# A design review of a minibinder against a ThiS family protein

The starting design was a helical minibinder of 92 residues, modelled against a ThiS family protein from Bacillota.

Target sequence: MAKVTVKLFGVMRLDSKISGAQIEIERISDIFNVLNENIKSEAPQEKLLSFNDAVVFVNGERCKKKSFKPSNGDEIWLMSPSSGG

Starting binder sequence: DDYEKEYERYKKRLVKTYSKVMNKAYDALKNDKSLSKSDKEQIKRYVENAKDKKEFLFDNHKKLSLKSLKILFKIVNKALKELKELVKKLQQ

In silico complex, binder last:
Amino acid sequence: MAKVTVKLFGVMRLDSKISGAQIEIERISDIFNVLNENIKSEAPQEKLLSFNDAVVFVNGERCKKKSFKPSNGDEIWLMSPSSGG
Amino acid sequence: DDYEKEYERYKKRLVKTYSKVMNKAYDALKNDKSLSKSDKEQIKRYVENAKDKKEFLFDNHKKLSLKSLKILFKIVNKALKELKELVKKLQQ
Repeated sequence: MAKVTVKLFGVMRLDSKISGAQIEIERISDIFNVLNENIKSEAPQEKLLSFNDAVVFVNGERCKKKSFKPSNGDEIWLMSPSSGG
Repeated sequence: DDYEKEYERYKKRLVKTYSKVMNKAYDALKNDKSLSKSDKEQIKRYVENAKDKKEFLFDNHKKLSLKSLKILFKIVNKALKELKELVKKLQQ
């Protein structure tokens, strides 16, 4: 498990109503489970987040593996490559 | 060096595109009577998306690898293209 900072940008931030969170995860895919539980609770009308629809950066490097295991203190950036969501 | 040269080359082009697209979008929001409230809200959403992504890129470019920098420039340029196309579509 690693304590990471996650930040969302663009329409992903706007639609999810999440700009950032500090969470404990084992792998990158866990981020979407954690954030999606928040979306279900806080913005149930909004589309859930998917790794396949996201561009993910870990400490400024593009991450293409949802199984990647981050380290404590890693900063993870999420955004959609499109404006439509 | 190569990183700084590539950043400045991409930035120069992006700034020109950003200014043109944003000026047209803001002009539409301010002056175009044909746009409904819903149309204006959609334009505002696309404006905020492009602005947020561009500000993130400019604030954090030194933290990006060159490869990731190019990816982020592509994402911002695509957001600007989508905004441009949205405004054009809604003003028809």

The binder lay with its second and third helices against the target's strands and neighbouring loops. Its second helix ran past the target's Phe9, Gly10 and Val11 and reached Trp77 and Met79. The binder's next loop sat by the target's Phe57 and Gly60, and its third helix led back across Met79 to Ser83, near the target's C-terminus.

All structures and outcomes here were computed, and no affinity was measured. Each design carried one edit to the incumbent, the best design up to that point, and was compared with it.

## Design 1: Asn49Ile

The binder's Asn49, in the second helix, packed against the target's Gly10, Val11 and Ser83, and hydrogen-bonded to Ser83 and the Val11 backbone. Replacing it with isoleucine was predicted to impair binding severely. Ile49 touched the target's Val11, Leu14 and Ser83 but made no hydrogen bonds, and the binder's Arg45 stopped packing on Val11. The hydrocarbon side chain probably covered polar groups that it could not satisfy.

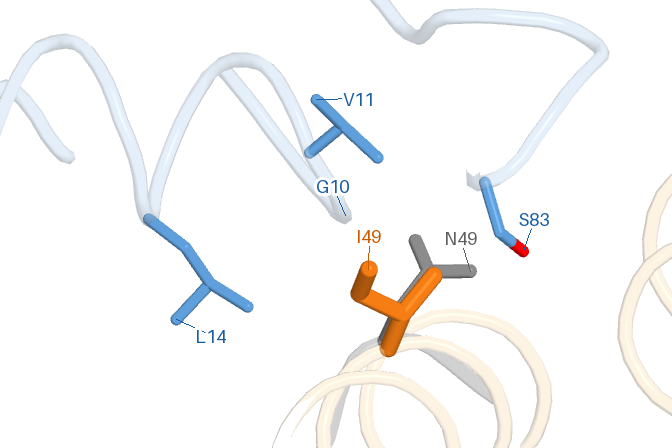
Asn49Ile is shown with the old side chain in gray, the new one in orange, and the target's Gly10, Val11, Leu14 and Ser83 in blue. Throughout, dashed lines are the polar contacts of just the one model drawn; the description keeps to bonds found in a majority of the models.

## Design 2: Ser68Trp

Ser68, in the binder's third helix, rested on the target's Phe57 and hydrogen-bonded to the backbone of Gly60 and Arg62. Tryptophan here was predicted to impair binding greatly, and the complex could not be modelled reliably. The helix ran close to the target at this point, so there was probably no room for an indole ring.

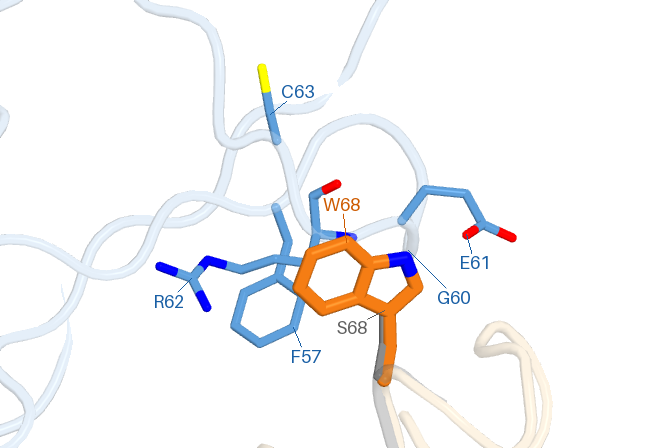
Ser68Trp is overlaid on the incumbent's pose, beside the target's Phe57, Gly60, Glu61 and Arg62.

## Design 3: Tyr46Arg

In the binder's second helix, Tyr46 lay against the target's Ser83. An arginine in its place left predicted binding about the same, and the incumbent stood. Arg46 kept that packing and added hydrogen bonds to Ser83 and the target's Gly84 backbone. However, the binder's Asn49 lost its bond to Ser83 and Glu82 stopped packing there, so gains and losses may have cancelled.

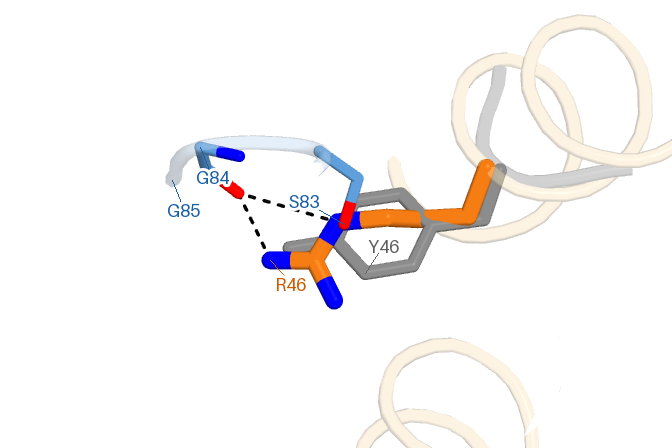
Tyr46Arg is shown near the target's Ser83, Gly84 and Gly85.

## Design 4: Ala79Gln

The binder's Ala79, in the third helix, only grazed the target's Ser83. Lengthening it to glutamine was predicted to impair binding. Gln79 packed on Ser83 and hydrogen-bonded to the target's Pro81 backbone, while the binder's Arg45 and Tyr46 gained contact with the target's Gly84. But the binder's Asn49 lost its hydrogen bond to Ser83, and Glu82 its bond to that residue's backbone. The added bulk seems to have displaced the target's tail.

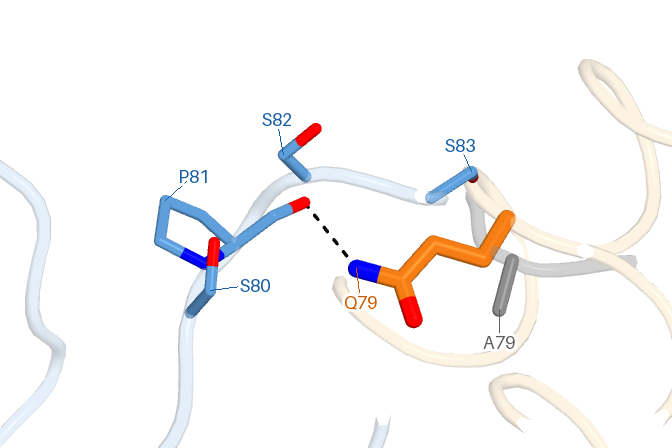
Ala79Gln is shown beside the target's Ser80, Pro81, Ser82 and Ser83.

## Design 5: Asp52Gln

Asp52, in the binder's second helix, formed a salt bridge with the target's Arg13, packed on Gly10 and hydrogen-bonded to its backbone. The edit to glutamine was predicted to impair binding. Gln52 preserved the Gly10 contacts, but a neutral amide could not keep the salt bridge, which was the likeliest cost. The binder's Asn49 also slipped off Gly10, while Glu48 came to touch the target's Leu14.

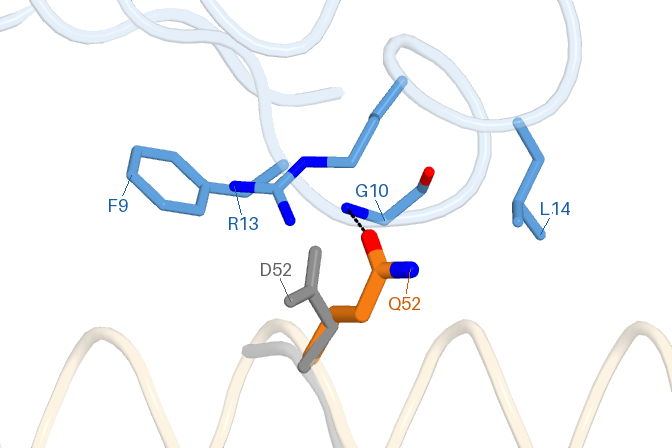
Asp52Gln is shown with the target's Phe9, Gly10, Arg13 and Leu14.

## Design 6: Ser65Asn

In the loop between the binder's second and third helices, Ser65 hydrogen-bonded to the target's Glu61 and paired backbone to backbone with Gly60. Predicted binding hardly moved with asparagine, and the edit was not kept. Asn65 only brushed those residues. Possibly in compensation, the binder's Asn60 settled on the target's Trp77, and the binder's Lys63 formed a salt bridge with the target's Glu75.

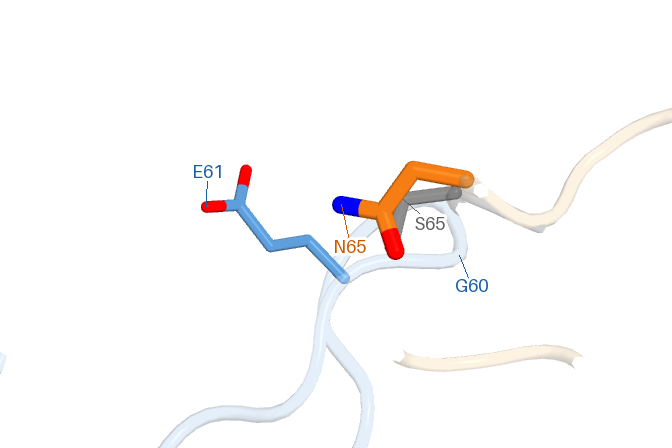
Ser65Asn is shown next to the target's Gly60 and Glu61.

## Design 7: Asn49Lys

This edit put lysine where the binder's Asn49 packed among the target's Gly10, Val11 and Ser83, bonded to Ser83 and the Val11 backbone. It was predicted to impair binding sharply, and no dependable pose emerged. Lysine can donate hydrogen bonds, but it was probably too long for this space, where its charge would also be costly to bury.

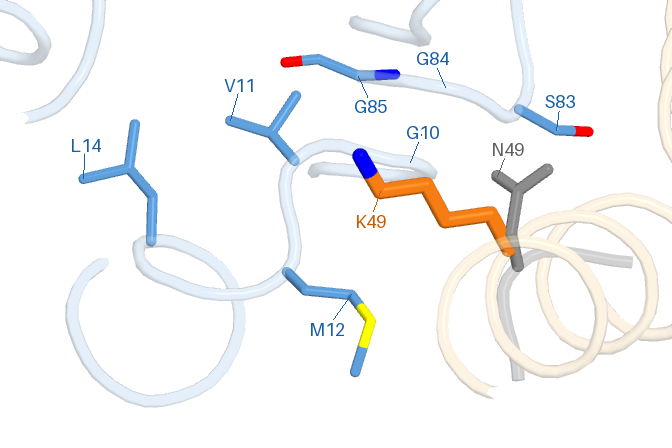
Asn49Lys is shown with target residues including Gly10, Val11, Leu14 and Ser83.

## Design 8: Asn49Arg

Arginine was next to replace the binder's Asn49 and its contacts with the target's Gly10, Val11 and Ser83. This too was predicted to impair binding severely, leaving the binder's placement uncertain. Together with the isoleucine and lysine results, it suggested that the site needed a side chain that was both compact and polar.

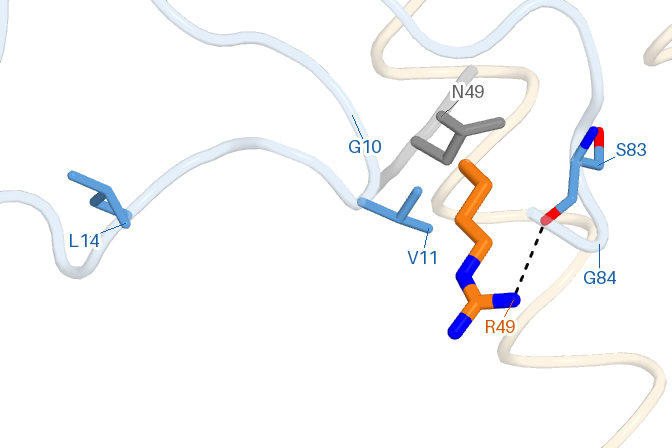
Asn49Arg is shown among the target's Gly10, Val11, Leu14, Ser83 and Gly84.

## Design 9: Ser68Gly

Glycine removed the side chain of the binder's Ser68, which had touched the target's Phe57 and hydrogen-bonded to the Gly60 and Arg62 backbone. The edit was predicted to improve binding, and this design became the incumbent.

Gly68 made only glancing contact with the target's Phe57 and Gly60. The binder's Asn60 gained packing on the target's Trp77, while Phe56 left the target's Met79. The binder's Lys63 formed a salt bridge with the target's Glu75, though it also neared the like-charged Lys7. Given the tryptophan result, relief of crowding may have outweighed both the lost hydrogen bonds and glycine's usual cost in a helix.

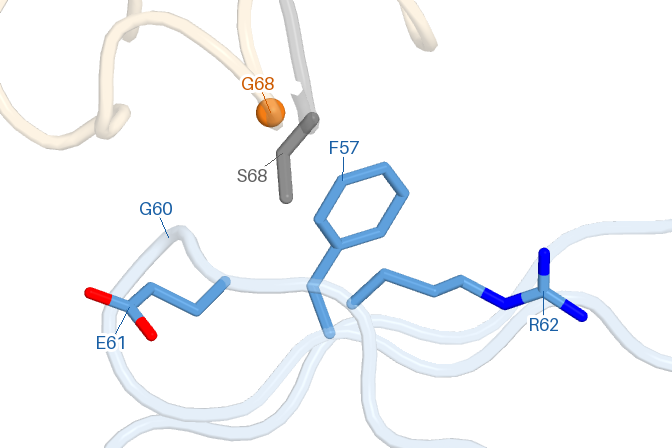
Ser68Gly is shown facing the target's Phe57, Gly60, Glu61 and Arg62.

## Design 10: Phe56Leu

With Gly68 in place, the binder's Phe56, in the second helix, packed on the target's Phe9 and Trp77. Leucine was predicted to improve binding, so the incumbent now carried both edits.

Leu56 kept those contacts and also reached the target's Met79, suggesting that a smaller, branched side chain fitted this hydrophobic patch better than a flat ring. The binder's Lys63 moved away from both the target's Lys7 and Glu75, and the binder's Lys78 lost a hydrogen bond to the target's Pro81 backbone.

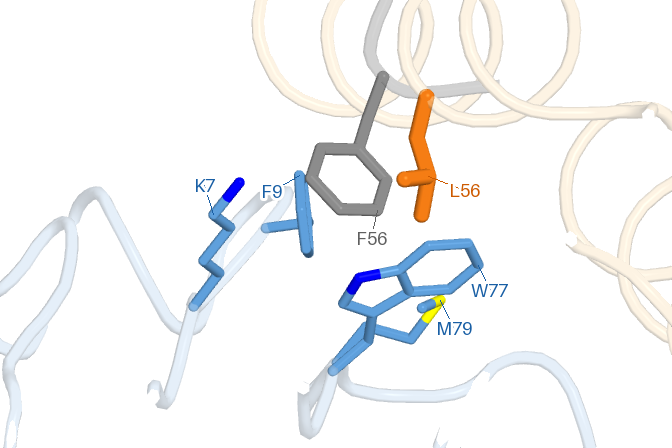
Phe56Leu is shown against the target's Lys7, Phe9, Trp77 and Met79.

## Design 11: Arg45Glu

The binder's Arg45, in the second helix, packed on the target's Val11 and formed a salt bridge with Asp15. Reversing its charge with glutamate was predicted to impair binding greatly, and the model gave no trustworthy arrangement of the chains. The edit most likely turned an attraction to Asp15 into a repulsion.

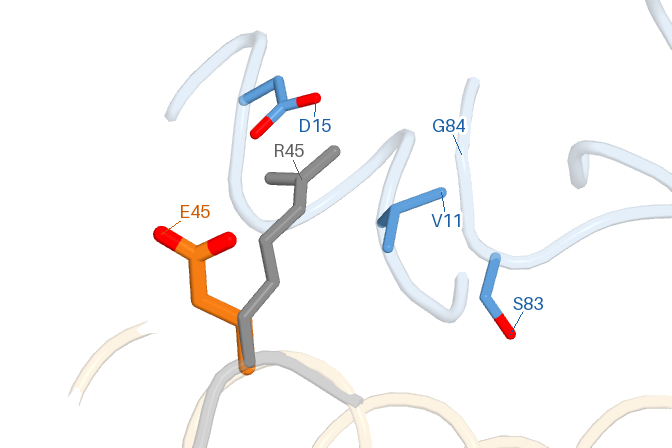
Arg45Glu is overlaid on the incumbent's pose, near the target's Val11, Asp15, Ser83 and Gly84.

## Design 12: Ser65Thr

In this incumbent, the binder's loop residue Ser65 packed on the target's Glu61 and kept its backbone pairing with Gly60. Threonine was predicted to leave binding essentially unchanged and was not carried forward. Thr65 retained those contacts and added a hydrogen bond to the Gly60 backbone, while the binder's Leu56 lost touch with the target's Met79. As with asparagine, the choice among small polar side chains seemed to matter little.

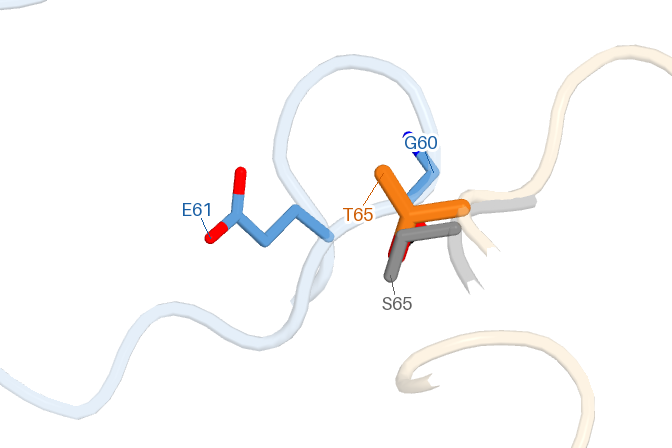
Ser65Thr is shown beside the target's Gly60 and Glu61.

## Design 13: Asn23Ala

Asn23, in the binder's first helix, had no persistent contact with the target. Alanine made no appreciable difference to predicted binding, so the incumbent remained. Ala23 also stayed clear of the target, and any benefit from alanine's preference for helices did not show at the interface.

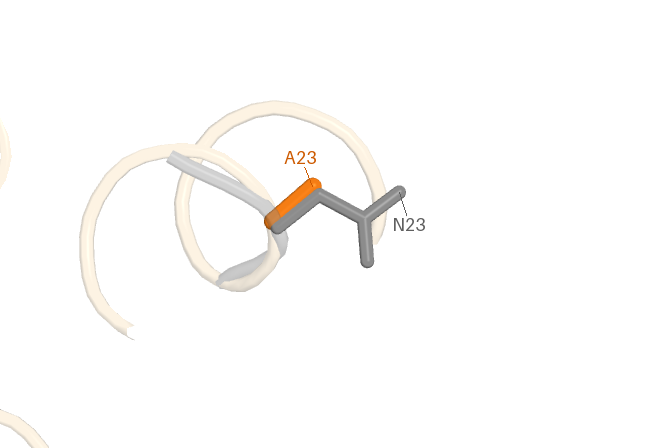
Asn23Ala is shown with no target residue close enough to draw.

## Design 14: Lys53Leu

The binder's Lys53, in the second helix, packed on the target's Gly10 and hydrogen-bonded to the Ser80 backbone. With leucine, predicted binding stayed about level, and lysine was retained. Leu53 gave up the hydrogen bond but packed on the target's Phe9, Gly10 and Met79, while the binder's Asp52 lost contact with Phe9. This looked like an even trade of polar contact for hydrophobic packing.

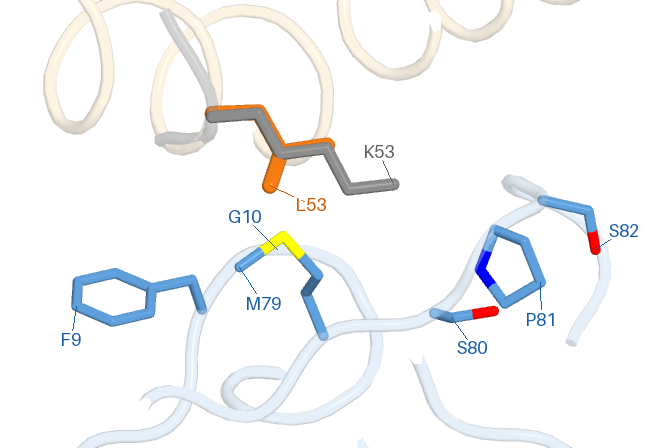
Lys53Leu is shown with the target's Phe9, Gly10, Met79, Ser80, Pro81 and Ser82.

## Design 15: Ser38Ala

Ser38 lay early in the binder's second helix and made no lasting contact with the target. Alanine was predicted neither to improve nor to impair binding noticeably, and it was not adopted. Ala38 was likewise out of reach, so removing the hydroxyl apparently cost the interface nothing.

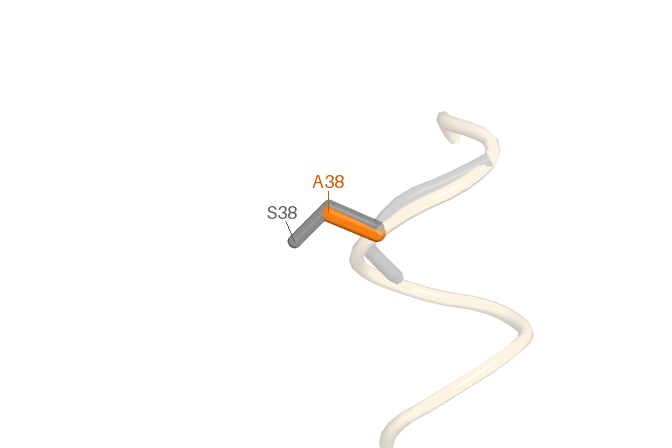
Ser38Ala is shown with no target residue near enough to appear.

## Design 16: Leu64Lys

From the loop after the binder's second helix, Leu64 packed against the target's Phe57, Gly60 and Trp77. A lysine there was predicted to impair binding. Lys64 on the binder held on to Trp77 alone. The binder's Leu56 lost the target's Met79 and Asn60 lost Trp77, although the binder's Leu72 gained Phe57. A flexible, charged side chain probably filled the space between the aromatic rings less well than leucine.

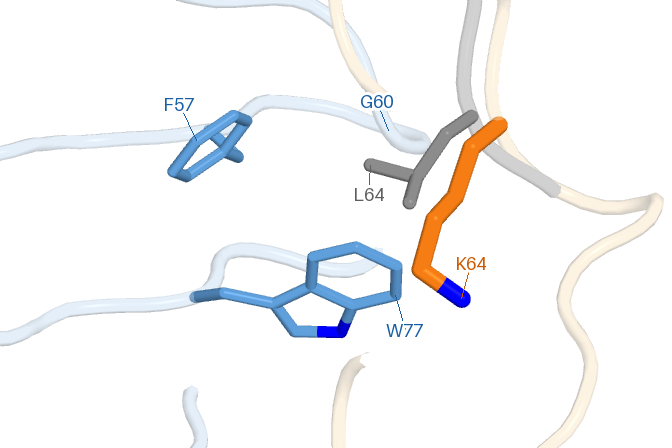
Leu64Lys is shown by the target's Phe57, Gly60 and Trp77.

## Design 17: Asp1Ser

Asp1, at the binder's N-terminus, did not engage the target in any sustained way. Changing it to serine left predicted binding much as it was, and the incumbent was kept. Ser1 formed no stable contact either, and the negative charge was presumably too remote to matter.

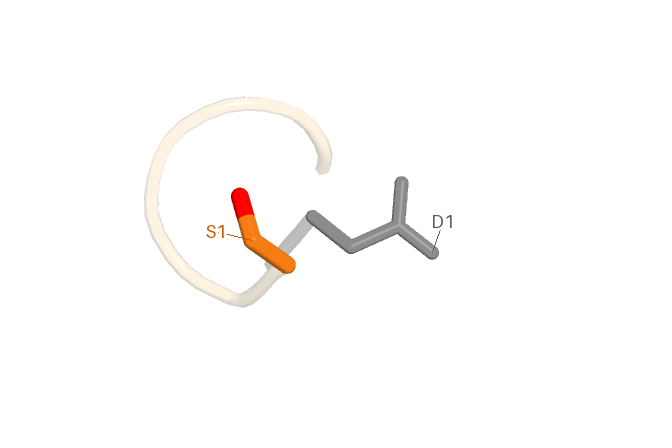
Asp1Ser is shown with no target residue within drawing distance.

## Design 18: Asn49Ser

The binder's Asn49 still packed on the target's Gly10 and Val11 and hydrogen-bonded to Ser83 and the Val11 backbone. Shortening it to serine was predicted to impair binding, though less drastically than the earlier edits here had on the starting design. Ser49 kept the Gly10 packing and the Val11 backbone bond, but lost the Val11 packing and the link to Ser83. Serine seemed to offer suitable chemistry with too little reach.

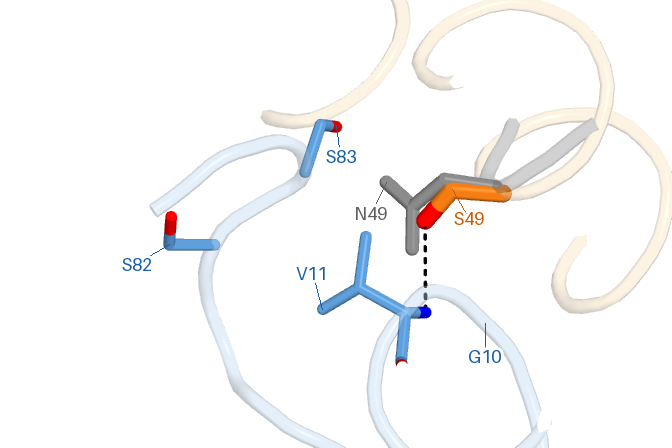
Asn49Ser is shown with the target's Gly10, Val11, Ser82 and Ser83.

## Design 19: Ala79Leu

Leucine replaced the binder's Ala79, which lightly touched the target's Ser83 from the third helix. The edit was predicted to impair binding severely. Leu79 packed on Ser83, but the binder's Asn49 lost its hydrogen bond there, Asp52 left the target's Phe9, and Ile75 left the target's Met79. Since polar glutamine had also been unfavorable, size was the likely shared problem, perhaps worsened by leucine's branching and inability to hydrogen-bond through its side chain.

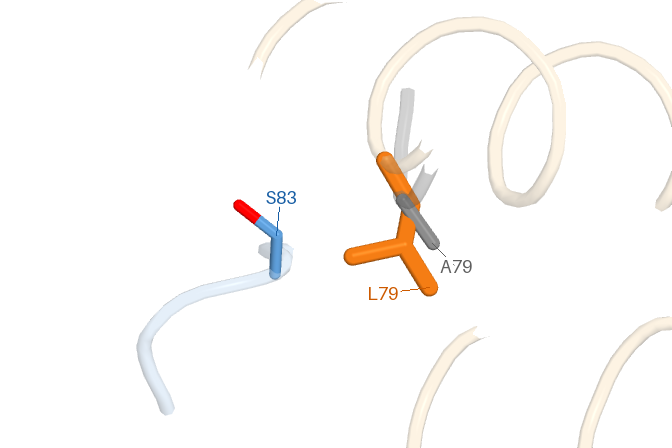
Ala79Leu is shown next to the target's Ser83.

## The final design: Ser68Gly and Phe56Leu

The best design overall was design 10, which carried Ser68Gly and Phe56Leu. It was predicted to bind far better than the starting design, and its interface was modelled with confidence.

Final binder sequence: DDYEKEYERYKKRLVKTYSKVMNKAYDALKNDKSLSKSDKEQIKRYVENAKDKKELLFDNHKKLSLKGLKILFKIVNKALKELKELVKKLQQ

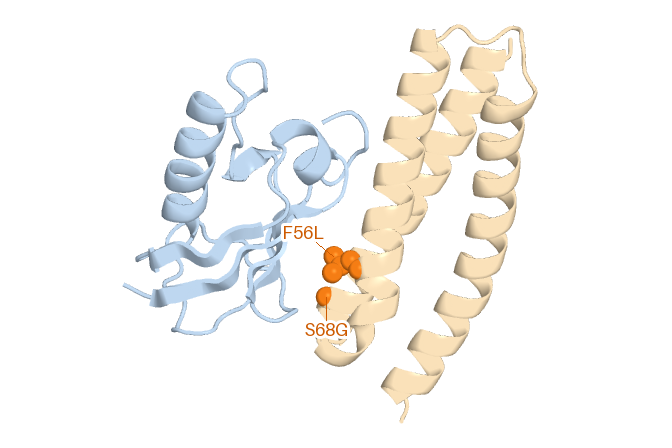
The whole final complex is shown with the target in pale blue, the binder in pale orange, and the side chains that differ from the start as orange spheres.

## What this target wants from a binder

The predictions favored close-fitting hydrophobic side chains over the target's Phe9, Phe57, Trp77 and Met79. Leucine did better than phenylalanine at binder position 56 and better than lysine at 64. The binder's Ile71, Leu72 and Ile75 extended this packing, and Glu82 hydrogen-bonded to the target's Ser83, but these were never edited, so their importance remained untested.

Along the binder's second helix, the predictions favored specific polar partners: a positive Arg45 facing the target's Asp15, a negative Asp52 facing Arg13, and a compact, neutral Asn49 bridging the Val11 backbone and Ser83. Where the third helix ran close to the target, they favored very small residues, glycine at binder position 68 and alanine at 79. Binder positions 46, 53 and 65 tolerated the alternatives tried, as did 1, 23 and 38 away from the interface.

The edits to avoid, by these predictions, were those that added bulk at binder positions 68 or 79, reversed the charge at 45, removed it at 52, introduced it at 64, or replaced Asn49. New contacts at an edited residue were a poor guide on their own, because they often came at the expense of neighbouring ones.